# Substitutions in a nanobody against a winged helix-turn-helix regulator

The starting design is a nanobody (VHH) that rests against the strands and neighbouring helices of its target, a winged helix-turn-helix transcriptional regulator from Actinomycetes. All structures and binding outcomes here are computed rather than measured.

Target sequence: MRVWQCEHVHPAAPSTYDDAAELLKALAHPLRLLLIHELADGPRCVHELVTTSGAAQPLVSQHLKVLRGARVVTSRRRAREVVYALADEHVIHIAADAVRHSQEEHP

Starting design: EVKLVESGGGLVQPGGSLRLSCAASGSGSNLYSMGWYRQTPGKQRDLVADILITGNTDYGDSVKGRFTISRDNTKNTVYLQMNSLKPEDTAVYYCYGVGRFLDEYWGQGTQVTVSS

Predicted structure:
Amino acid sequence: MRVWQCEHVHPAAPSTYDDAAELLKALAHPLRLLLIHELADGPRCVHELVTTSGAAQPLVSQHLKVLRGARVVTSRRRAREVVYALADEHVIHIAADAVRHSQEEHP
Amino acid sequence: EVKLVESGGGLVQPGGSLRLSCAASGSGSNLYSMGWYRQTPGKQRDLVADILITGNTDYGDSVKGRFTISRDNTKNTVYLQMNSLKPEDTAVYYCYGVGRFLDEYWGQGTQVTVSS
């Protein structure tokens, strides 16, 4: 048997998954998953997110910076406020499926 | 994708009134914000007014007290009532929307001309 079927693989370069891994690292925190959930229904400003999360505003802002740096969220200014939103619907599905999976009964 | 269709522009005398409307259609047409910008030749587009899906409004300083923005969320339609029009209000008025991901949508523009 030719061994090349096991060794002659065109490996997906590790860089193919680097961006996805960074995305998953950005989601890997309970408060960040909560913030993503709160943004799933549409854009919110920081004080709304503080109110719904119950976390202190500096902590919420810190986690929003992490999510923005990972391109999970985007922001824009309106009037005197900064408004945050999820970057796209893919993040909603990824986060929701992770929560659902963690809550499923496993045989 | 969202499409914005505006109507209601035209020619009016100073002190007159016009009502603009803009309907959003397509996937994601329940926009976070809808409103109007205006542009004169050679200048940047300036905010006239916007209204959030919650009903919260914001107005440009030059139109406060004269213009009223409203929206019908069941029709995904925004309205701009423009009263006490001045020659300075002459511009192309663009319907503008912001989606749930802060994505931006623009209409084709409608001319409003305020002249004797």
């Amino acid at each position: 048997m030719r061994v090349w079927q096991c060794e002659h693989v065109h490996p997906a370069a590790p860089s193919t998954y680097d961006d996805a891994a960074e995305l998953l690292k950005a989601l890997a925190h309970p408060l960040r998953l909560l913030l993503i959930h709160e943004l799933a229904d549409g854009p919110r400003c920081v004080h709304e997110l503080v109110t719904t999360s119950g976390a202190a505003q500096p902590l919420v802002s810190q986690h929003l910076k992490v999510l923005r740096g990972a391109r999970v969220v985007t922001s824009r200014r309106r009037a005197r406020e900064v408004v945050y939103a999820l970057a796209d619907e893919h993040v909603i599905h990824i986060a929701a499926d992770a929560v659902r999976h963690s809550q499923e009964e496993h045989p | 994708e969202v499409k914005l269709v505006e109507s209601g522009g035209g020619l009016v005398q100073p002190g007159g009134s016009l009502r603009l409307s803009c309907a959003a259609s397509g996937s994601g047409s329940n926009l976070y914000s809808m409103g109007w910008y205006r542009q004169t030749p050679g200048k940047q587009r300036d905010l006239v007014a916007d209204i959030l899906i919650t009903g919260n409004t914001d107005y440009g300083d030059s139109v406060k007290g004269r213009f009223t923005i409203s929206r019908d969320n069941t029709k995904n339609t925004v309205y701009l009532q423009m009263n006490s029009l001045k020659p300075e209000d002459t511009a192309v008025y663009y319907c503008y929307g912001v989606g749930r991901f802060l994505d931006e949508y623009w209409g084709q523009g409608t001319q409003v001309t305020v002249s004797s």

Numbering is sequential along each chain and follows no antibody scheme. In the binder's CDR3, Phe101 lies against the target's Leu86 to Glu89 and Ile92, while Leu102 covers the adjacent strands. The target's Arg76 meets the binder's Tyr96, Val98 and Glu104, and the target's Arg78 meets Asp50, Leu52 and Asn56 of CDR2. The binder's Tyr32 leans on the target's Pro43 and Val83, and its Arg100 hydrogen-bonds to the backbone of the target's Ala40.

Each trial changes binder residues in the incumbent, the best design so far.

## Trial 1

Isoleucine goes in place of Phe101 and lysine in place of Leu102, the residues covering the target's Leu86 to Ile92 patch and nearby strands. The variant ranks far worse, and no reliable pose emerges. Burying a charge where leucine sat is probably costly, though losing the ring may matter too.

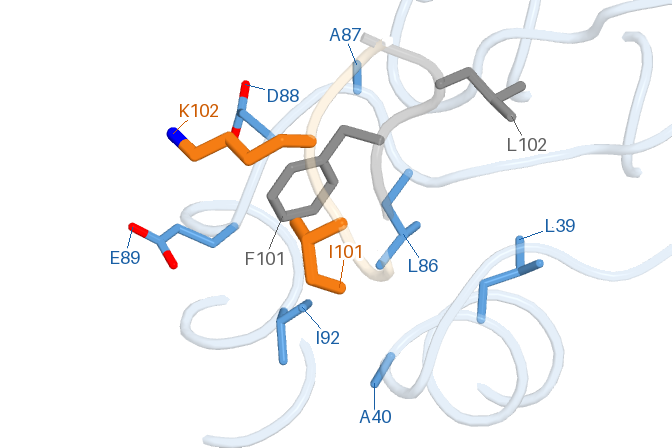
Isoleucine and lysine in place of Phe101 and Leu102, with old side chains gray, new ones orange, and target residues including Leu86 and Ile92 blue. In every panel, a dashed line is a polar contact in that particular model; only those that persist from model to model count as bonds in the text.

## Trial 2

This trial puts serine in place of Gly99, which grazes the target's Pro43, and tyrosine in place of Phe101, which reaches the target's Ile92. Predicted affinity decreases sharply. The binder cannot be placed with confidence; serine may restrict the loop, or the tyrosine hydroxyl may fit poorly.

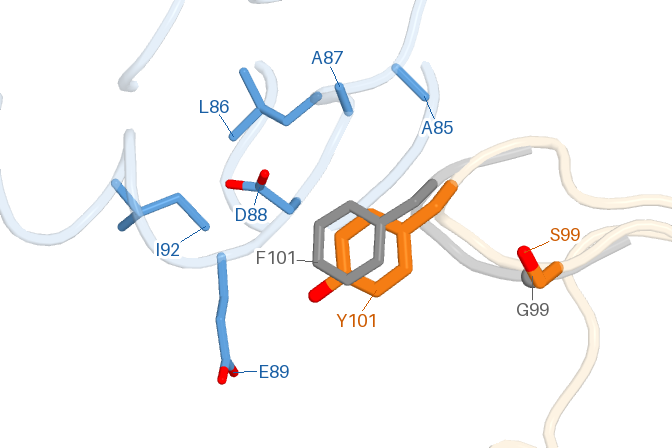
Tyrosine in place of Phe101 and serine in place of Gly99, with the target's Ala85 to Glu89 and Ile92.

## Trial 3

Proline goes in place of Thr57, which brushes the target's Arg78, and arginine in place of Tyr96, which lies against and hydrogen-bonds to the target's Arg76. The variant ranks better and becomes the incumbent, carrying both substitutions forward.

The binder's Leu102 gains a backbone hydrogen bond to the target's Arg76. However, the new Arg96 brings like charge near that arginine, the binder's Val98 leaves it, and the binder's Asn56 keeps only its backbone bond to the target's Arg78. These contacts do not readily explain the gain, although proline may steady CDR2.

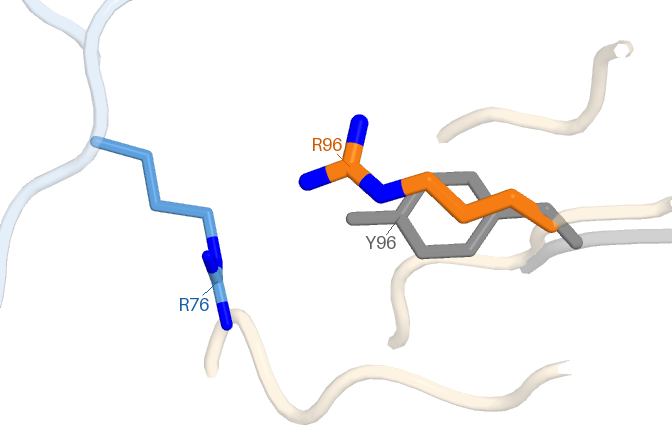
Arginine in place of Tyr96, beside the target's Arg76.

## Trial 4

The substitutions are phenylalanine in place of Asp58, at the fringe of the target's Arg78 and Ala79, and asparagine in place of Phe101, on the target's Leu86 to Ile92 patch. The result is a much poorer predicted binder with no dependable pose. A small polar amide probably cannot replace the ring's broad nonpolar surface.

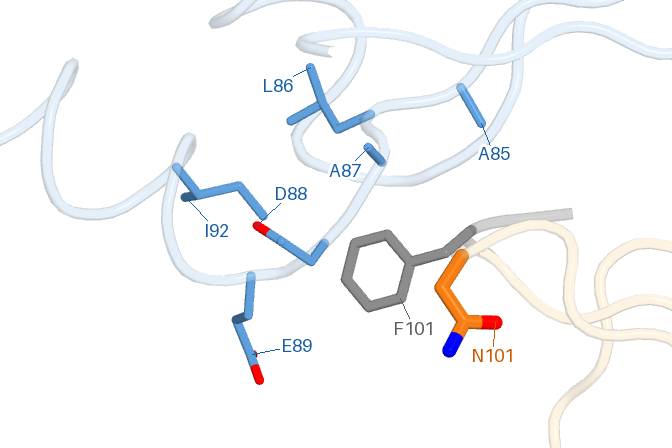
Asparagine in place of Phe101, laid onto the earlier pose by the target's Ala85 to Glu89 and Ile92.

## Trial 5

Proline goes in place of both Ile51, which skims the target's Arg78, and Glu104, which forms a salt bridge with the target's Arg76. The variant comes out far behind in the prediction, its placement unresolved. Proline cannot keep the salt bridge, and either substitution could distort the backbone.

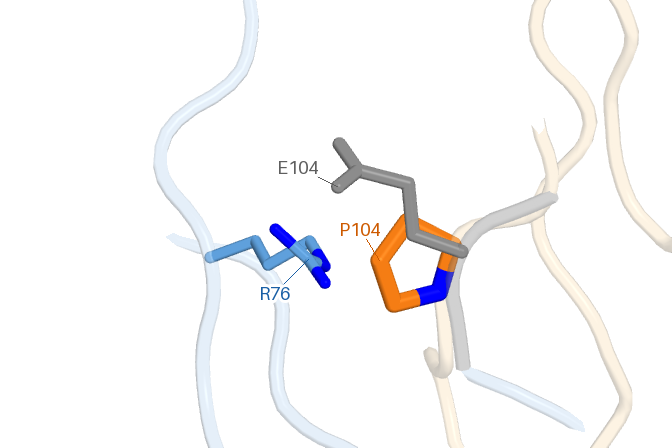
Proline in place of Glu104, laid onto the earlier pose beside the target's Arg76.

## Trial 6

Serine goes in place of Asn56, which has a backbone hydrogen bond with the target's Arg78, and threonine returns in place of Pro57, which only brushes that arginine. The design ranks worse. Both new residues make just glancing contact there, so the missing bond, a looser CDR2 or both may be responsible.

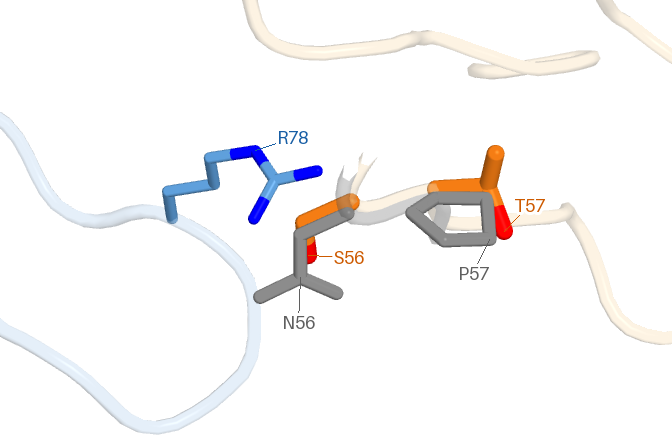
Serine in place of Asn56 and threonine in place of Pro57, near the target's Arg78.

## Trial 7

Serine is tried in place of both Asp58, lightly touching the target's Arg78 and Ala79, and Gly99, lightly touching its Pro43. Predicted affinity decreases. Ser58 stays peripheral and Ser99 finds no lasting partner, while the binder's Phe101 and Leu102 lose the target's Ile92 and Val83 respectively. Glycine may allow a turn that seats these neighbours.

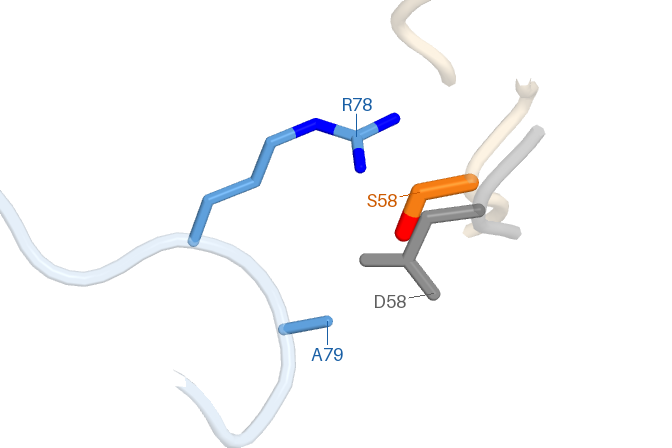
Serine in place of Asp58, near the target's Arg78 and Ala79.

## Trial 8

This variant has glutamate in place of Leu52, which rests on the target's Arg78, and tyrosine in place of Phe101, on the target's Leu86 to Ile92 patch. It ranks far worse.

Glu52 forms a salt bridge with the target's Arg78 but also approaches its like-charged Glu81, and Tyr101 loses the target's Leu86 and Ile92. Repulsion and lost hydrophobic contact plausibly outweigh the bridge and some added packing around the target's Arg78 and Ala79.

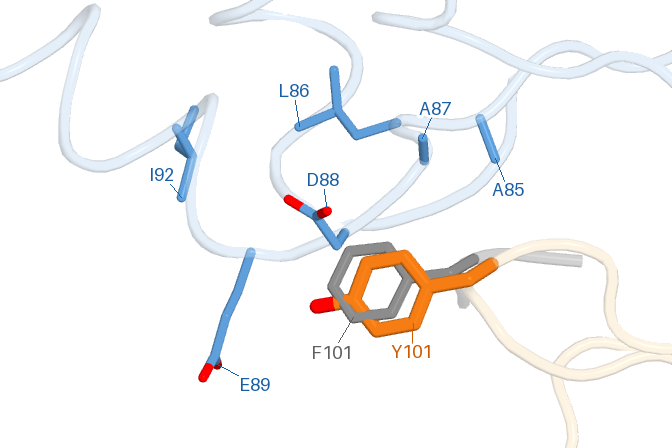
Tyrosine in place of Phe101, with the target's Ala85 to Glu89 and Ile92.

## Trial 9

Aspartate goes in place of Asn56 and leucine in place of Arg100, hydrogen-bond partners of the target's Arg78 and Ala40 respectively. The pair is predicted to be very harmful. Asp56 keeps the backbone bond and adds a salt bridge, whereas Leu100 merely grazes the target's Pro43 and Ala85. Giving up arginine's bond without gaining packing may contribute, but the contacts hardly explain so large a drop.

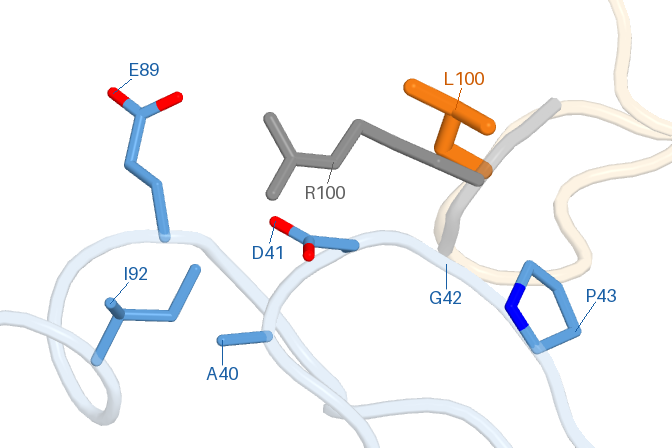
Leucine in place of Arg100, with the target's Ala40 to Pro43, Glu89 and Ile92.

## Trial 10

Tyrosine goes in place of Asp58, at the edge of the target's Arg78 and Ala79, and glutamate in place of Phe101, whose target contacts include Asp88 and Glu89. Predicted affinity decreases steeply, and no pose is convincing. A carboxylate would likely be repelled by those acidic residues.

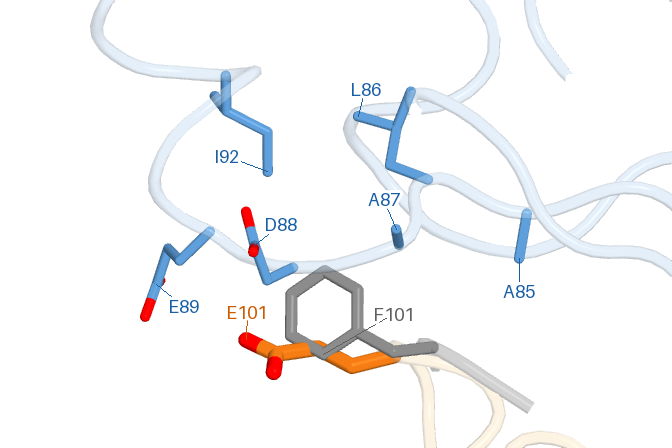
Glutamate in place of Phe101, laid onto the earlier pose by target residues including Asp88 and Glu89.

## Trial 11

The trial combines glycine in place of Arg100, bonded to the target's Ala40 backbone, with tyrosine in place of Phe101, on the target's Leu86 to Ile92 patch. It comes out behind in the prediction. Gly100 only skims the target's Pro43 and Ala85, and Tyr101 holds the patch except for Ile92. Either lost contact could account for the decline.

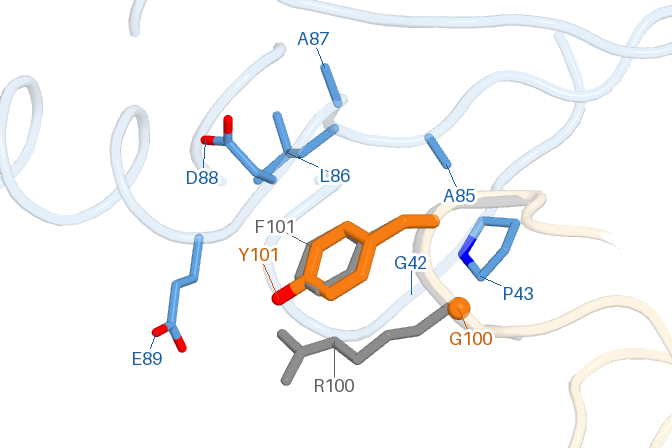
Tyrosine in place of Phe101 and glycine in place of Arg100, with the target's Gly42, Pro43 and Ala85 to Glu89.

## Trial 12

Isoleucine goes in place of Tyr32, which leans on the target's Pro43 and Val83, and lysine in place of Phe101, which reaches its Leu86 and Ile92. This is a far poorer predicted binder, without a settled pose. Lysine might seem to suit the target's Asp88 and Glu89, but charge probably cannot make up for ring packing.

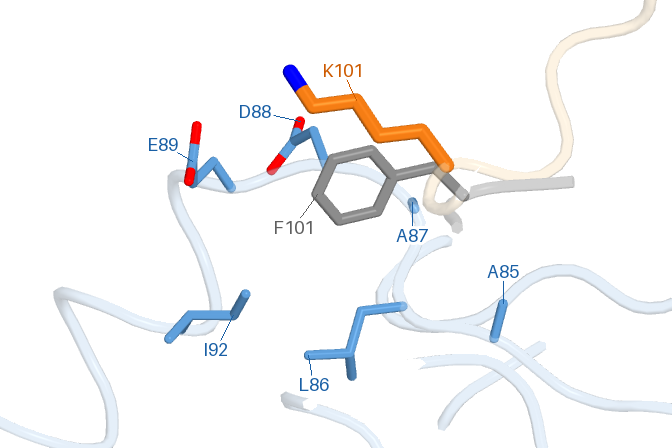
Lysine in place of Phe101, laid onto the earlier pose by the target's Ala85 to Glu89 and Ile92.

## Trial 13

Here asparagine stands in place of Tyr32, over the target's Pro43 and Val83, and phenylalanine in place of Leu52, against its Arg78. The design ranks far worse and cannot be positioned reliably. Asparagine may be too small and polar for its surface, while phenylalanine may crowd the arginine.

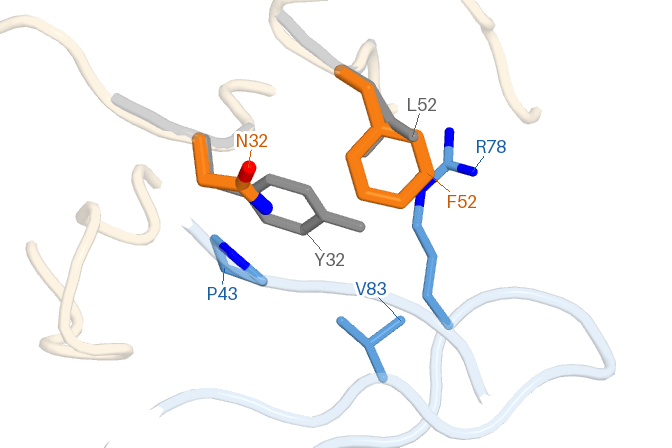
Asparagine in place of Tyr32 and phenylalanine in place of Leu52, laid onto the earlier pose by the target's Pro43, Arg78 and Val83.

## Trial 14

Isoleucine goes in place of Tyr32, the partner of the target's Pro43 and Val83, and glutamine in place of Arg96, near the target's like-charged Arg76. The variant falls far behind in the prediction, with an uncertain pose. Glutamine should ease the repulsion, so the lost tyrosine is the likelier cause, though it is not isolated.

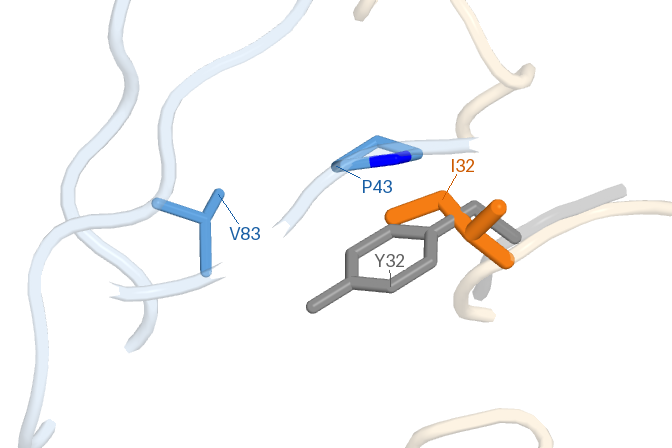
Isoleucine in place of Tyr32, with the target's Pro43 and Val83.

## Trial 15

The substitutions are valine in place of Arg100, bonded to the target's Ala40, and tryptophan in place of Phe101, on its Leu86 to Ile92 patch. Together they are predicted to be very harmful. No trustworthy pose results; the larger ring may not fit, and valine cannot make arginine's side-chain bonds.

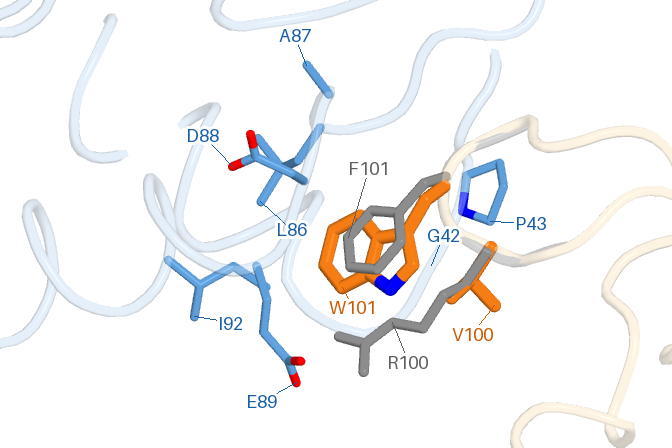
Tryptophan in place of Phe101 and valine in place of Arg100, with target residues including Gly42, Pro43, Leu86 and Ile92.

## Trial 16

Glutamate goes in place of Arg96, near the target's Arg76, and isoleucine in place of Arg100, bonded to its Ala40 backbone. Predicted affinity increases, and both substitutions pass into the new incumbent.

Glu96 forms a salt bridge with the target's Arg76, which also gains a hydrogen bond from the binder's framework Tyr37 and renewed packing from Val98. Ile100 settles on the target's Gly42, and the binder's Asp58 on the target's Ala79. The binder's Leu102 gives up its backbone bond to the target's Arg76 and its contact with Val83. Turning repulsion into attraction is a plausible reason for the gain, but isoleucine's packing may share the credit.

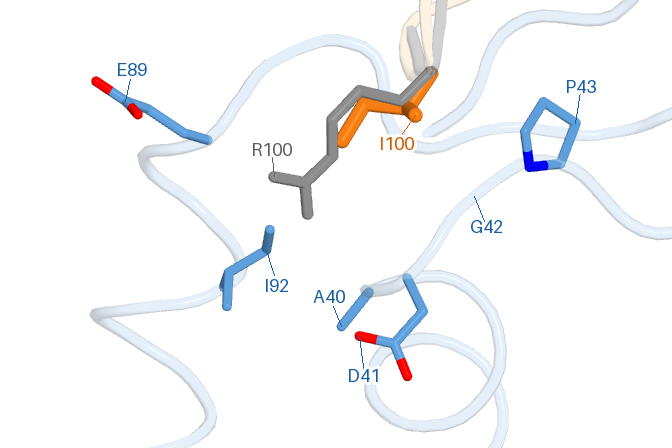
Isoleucine in place of Arg100, with the target's Ala40 to Pro43, Glu89 and Ile92.

## Trial 17

Threonine goes in place of Leu102, which covers the target's Pro43, Thr74 to Arg76 and Ala85, and tyrosine in place of Glu104, salt-bridged to that arginine. The variant ranks far worse and has no clear pose. It probably sacrifices both nonpolar coverage and charge pairing.

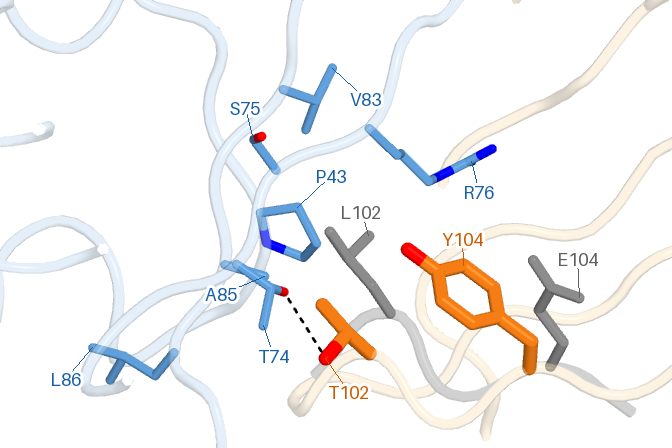
Threonine in place of Leu102 and tyrosine in place of Glu104, with target residues including Pro43 and Thr74 to Arg76.

## Trial 18

This trial has tyrosine in place of Leu52, against the target's Arg78, and leucine in place of Phe101, on its Leu86 to Ile92 patch. It gives a much poorer predicted binder whose placement is doubtful. Hydrophobicity without a flat ring may be insufficient at position 101, or tyrosine may be too bulky at 52.

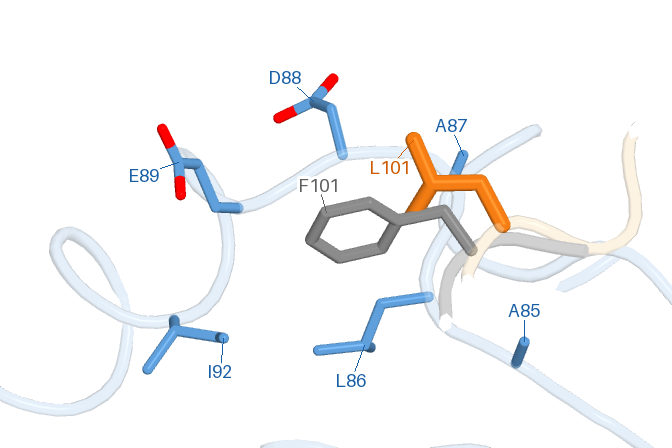
Leucine in place of Phe101, with the target's Ala85 to Glu89 and Ile92.

## Trial 19

Aspartate goes in place of Leu52, on the target's Arg78, and glutamine in place of Leu102, on its strands and Pro43. Predicted affinity decreases greatly, and no reliable pose is found. Both polar replacements would likely be harder to bury than leucine.

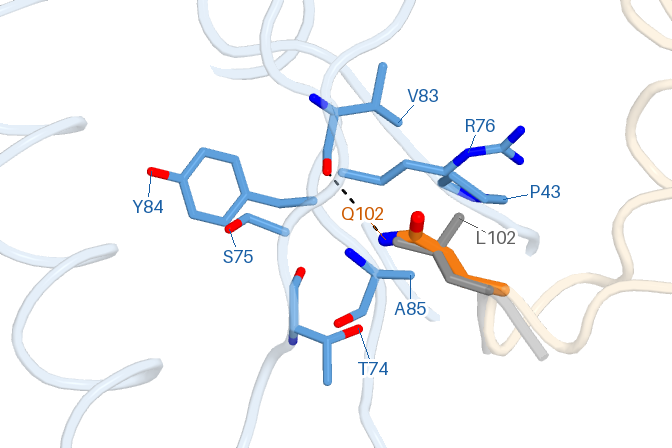
Glutamine in place of Leu102, with the target's Pro43, Thr74 to Arg76 and Val83 to Ala85.

## The final design

The best design comes from trial 16, with proline in place of Thr57, glutamate in place of Tyr96 and isoleucine in place of Arg100. It ranks better than the start, and its predicted interface is moderately confident.

Final sequence: EVKLVESGGGLVQPGGSLRLSCAASGSGSNLYSMGWYRQTPGKQRDLVADILITGNPDYGDSVKGRFTISRDNTKNTVYLQMNSLKPEDTAVYYCEGVGIFLDEYWGQGTQVTVSS

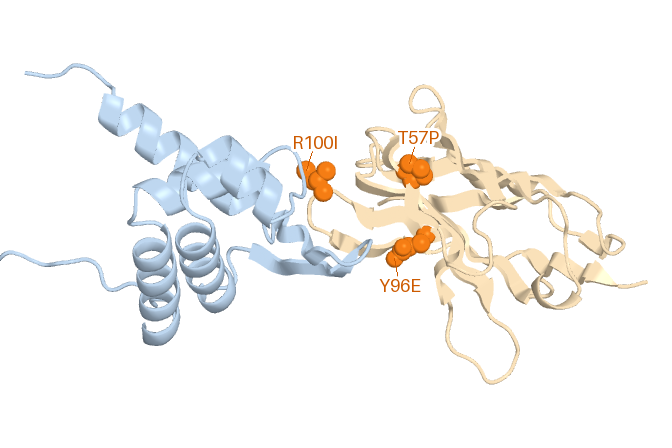
The final complex, with the target pale blue, the binder pale orange and side chains that differ from the start as orange spheres.

## What this target wants from a binder

The predictions favor a hydrophobic CDR3, with phenylalanine at 101 reaching the target's Leu86 and Ile92, and leucine at 102 on the strands. Every variant changing either ranks worse, as does every one changing the binder's Tyr32 or Leu52. Because substitutions always come in pairs, individual roles remain inferences.

Around this core, the predictions favor acidic partners for the target's arginines: Glu96 and Glu104 for Arg76, and Asp50, which is never varied, for Arg78. They also favor keeping the binder's Asn56, Pro57 and Gly99, and they accept isoleucine at 100 alongside Glu96.

They disfavor polar or charged replacements in the core, and even close relatives of phenylalanine at 101. An extra salt bridge is no guarantee of higher predicted affinity: variants with an acid at binder position 52 or 56 gain one, lose contacts elsewhere and rank far worse.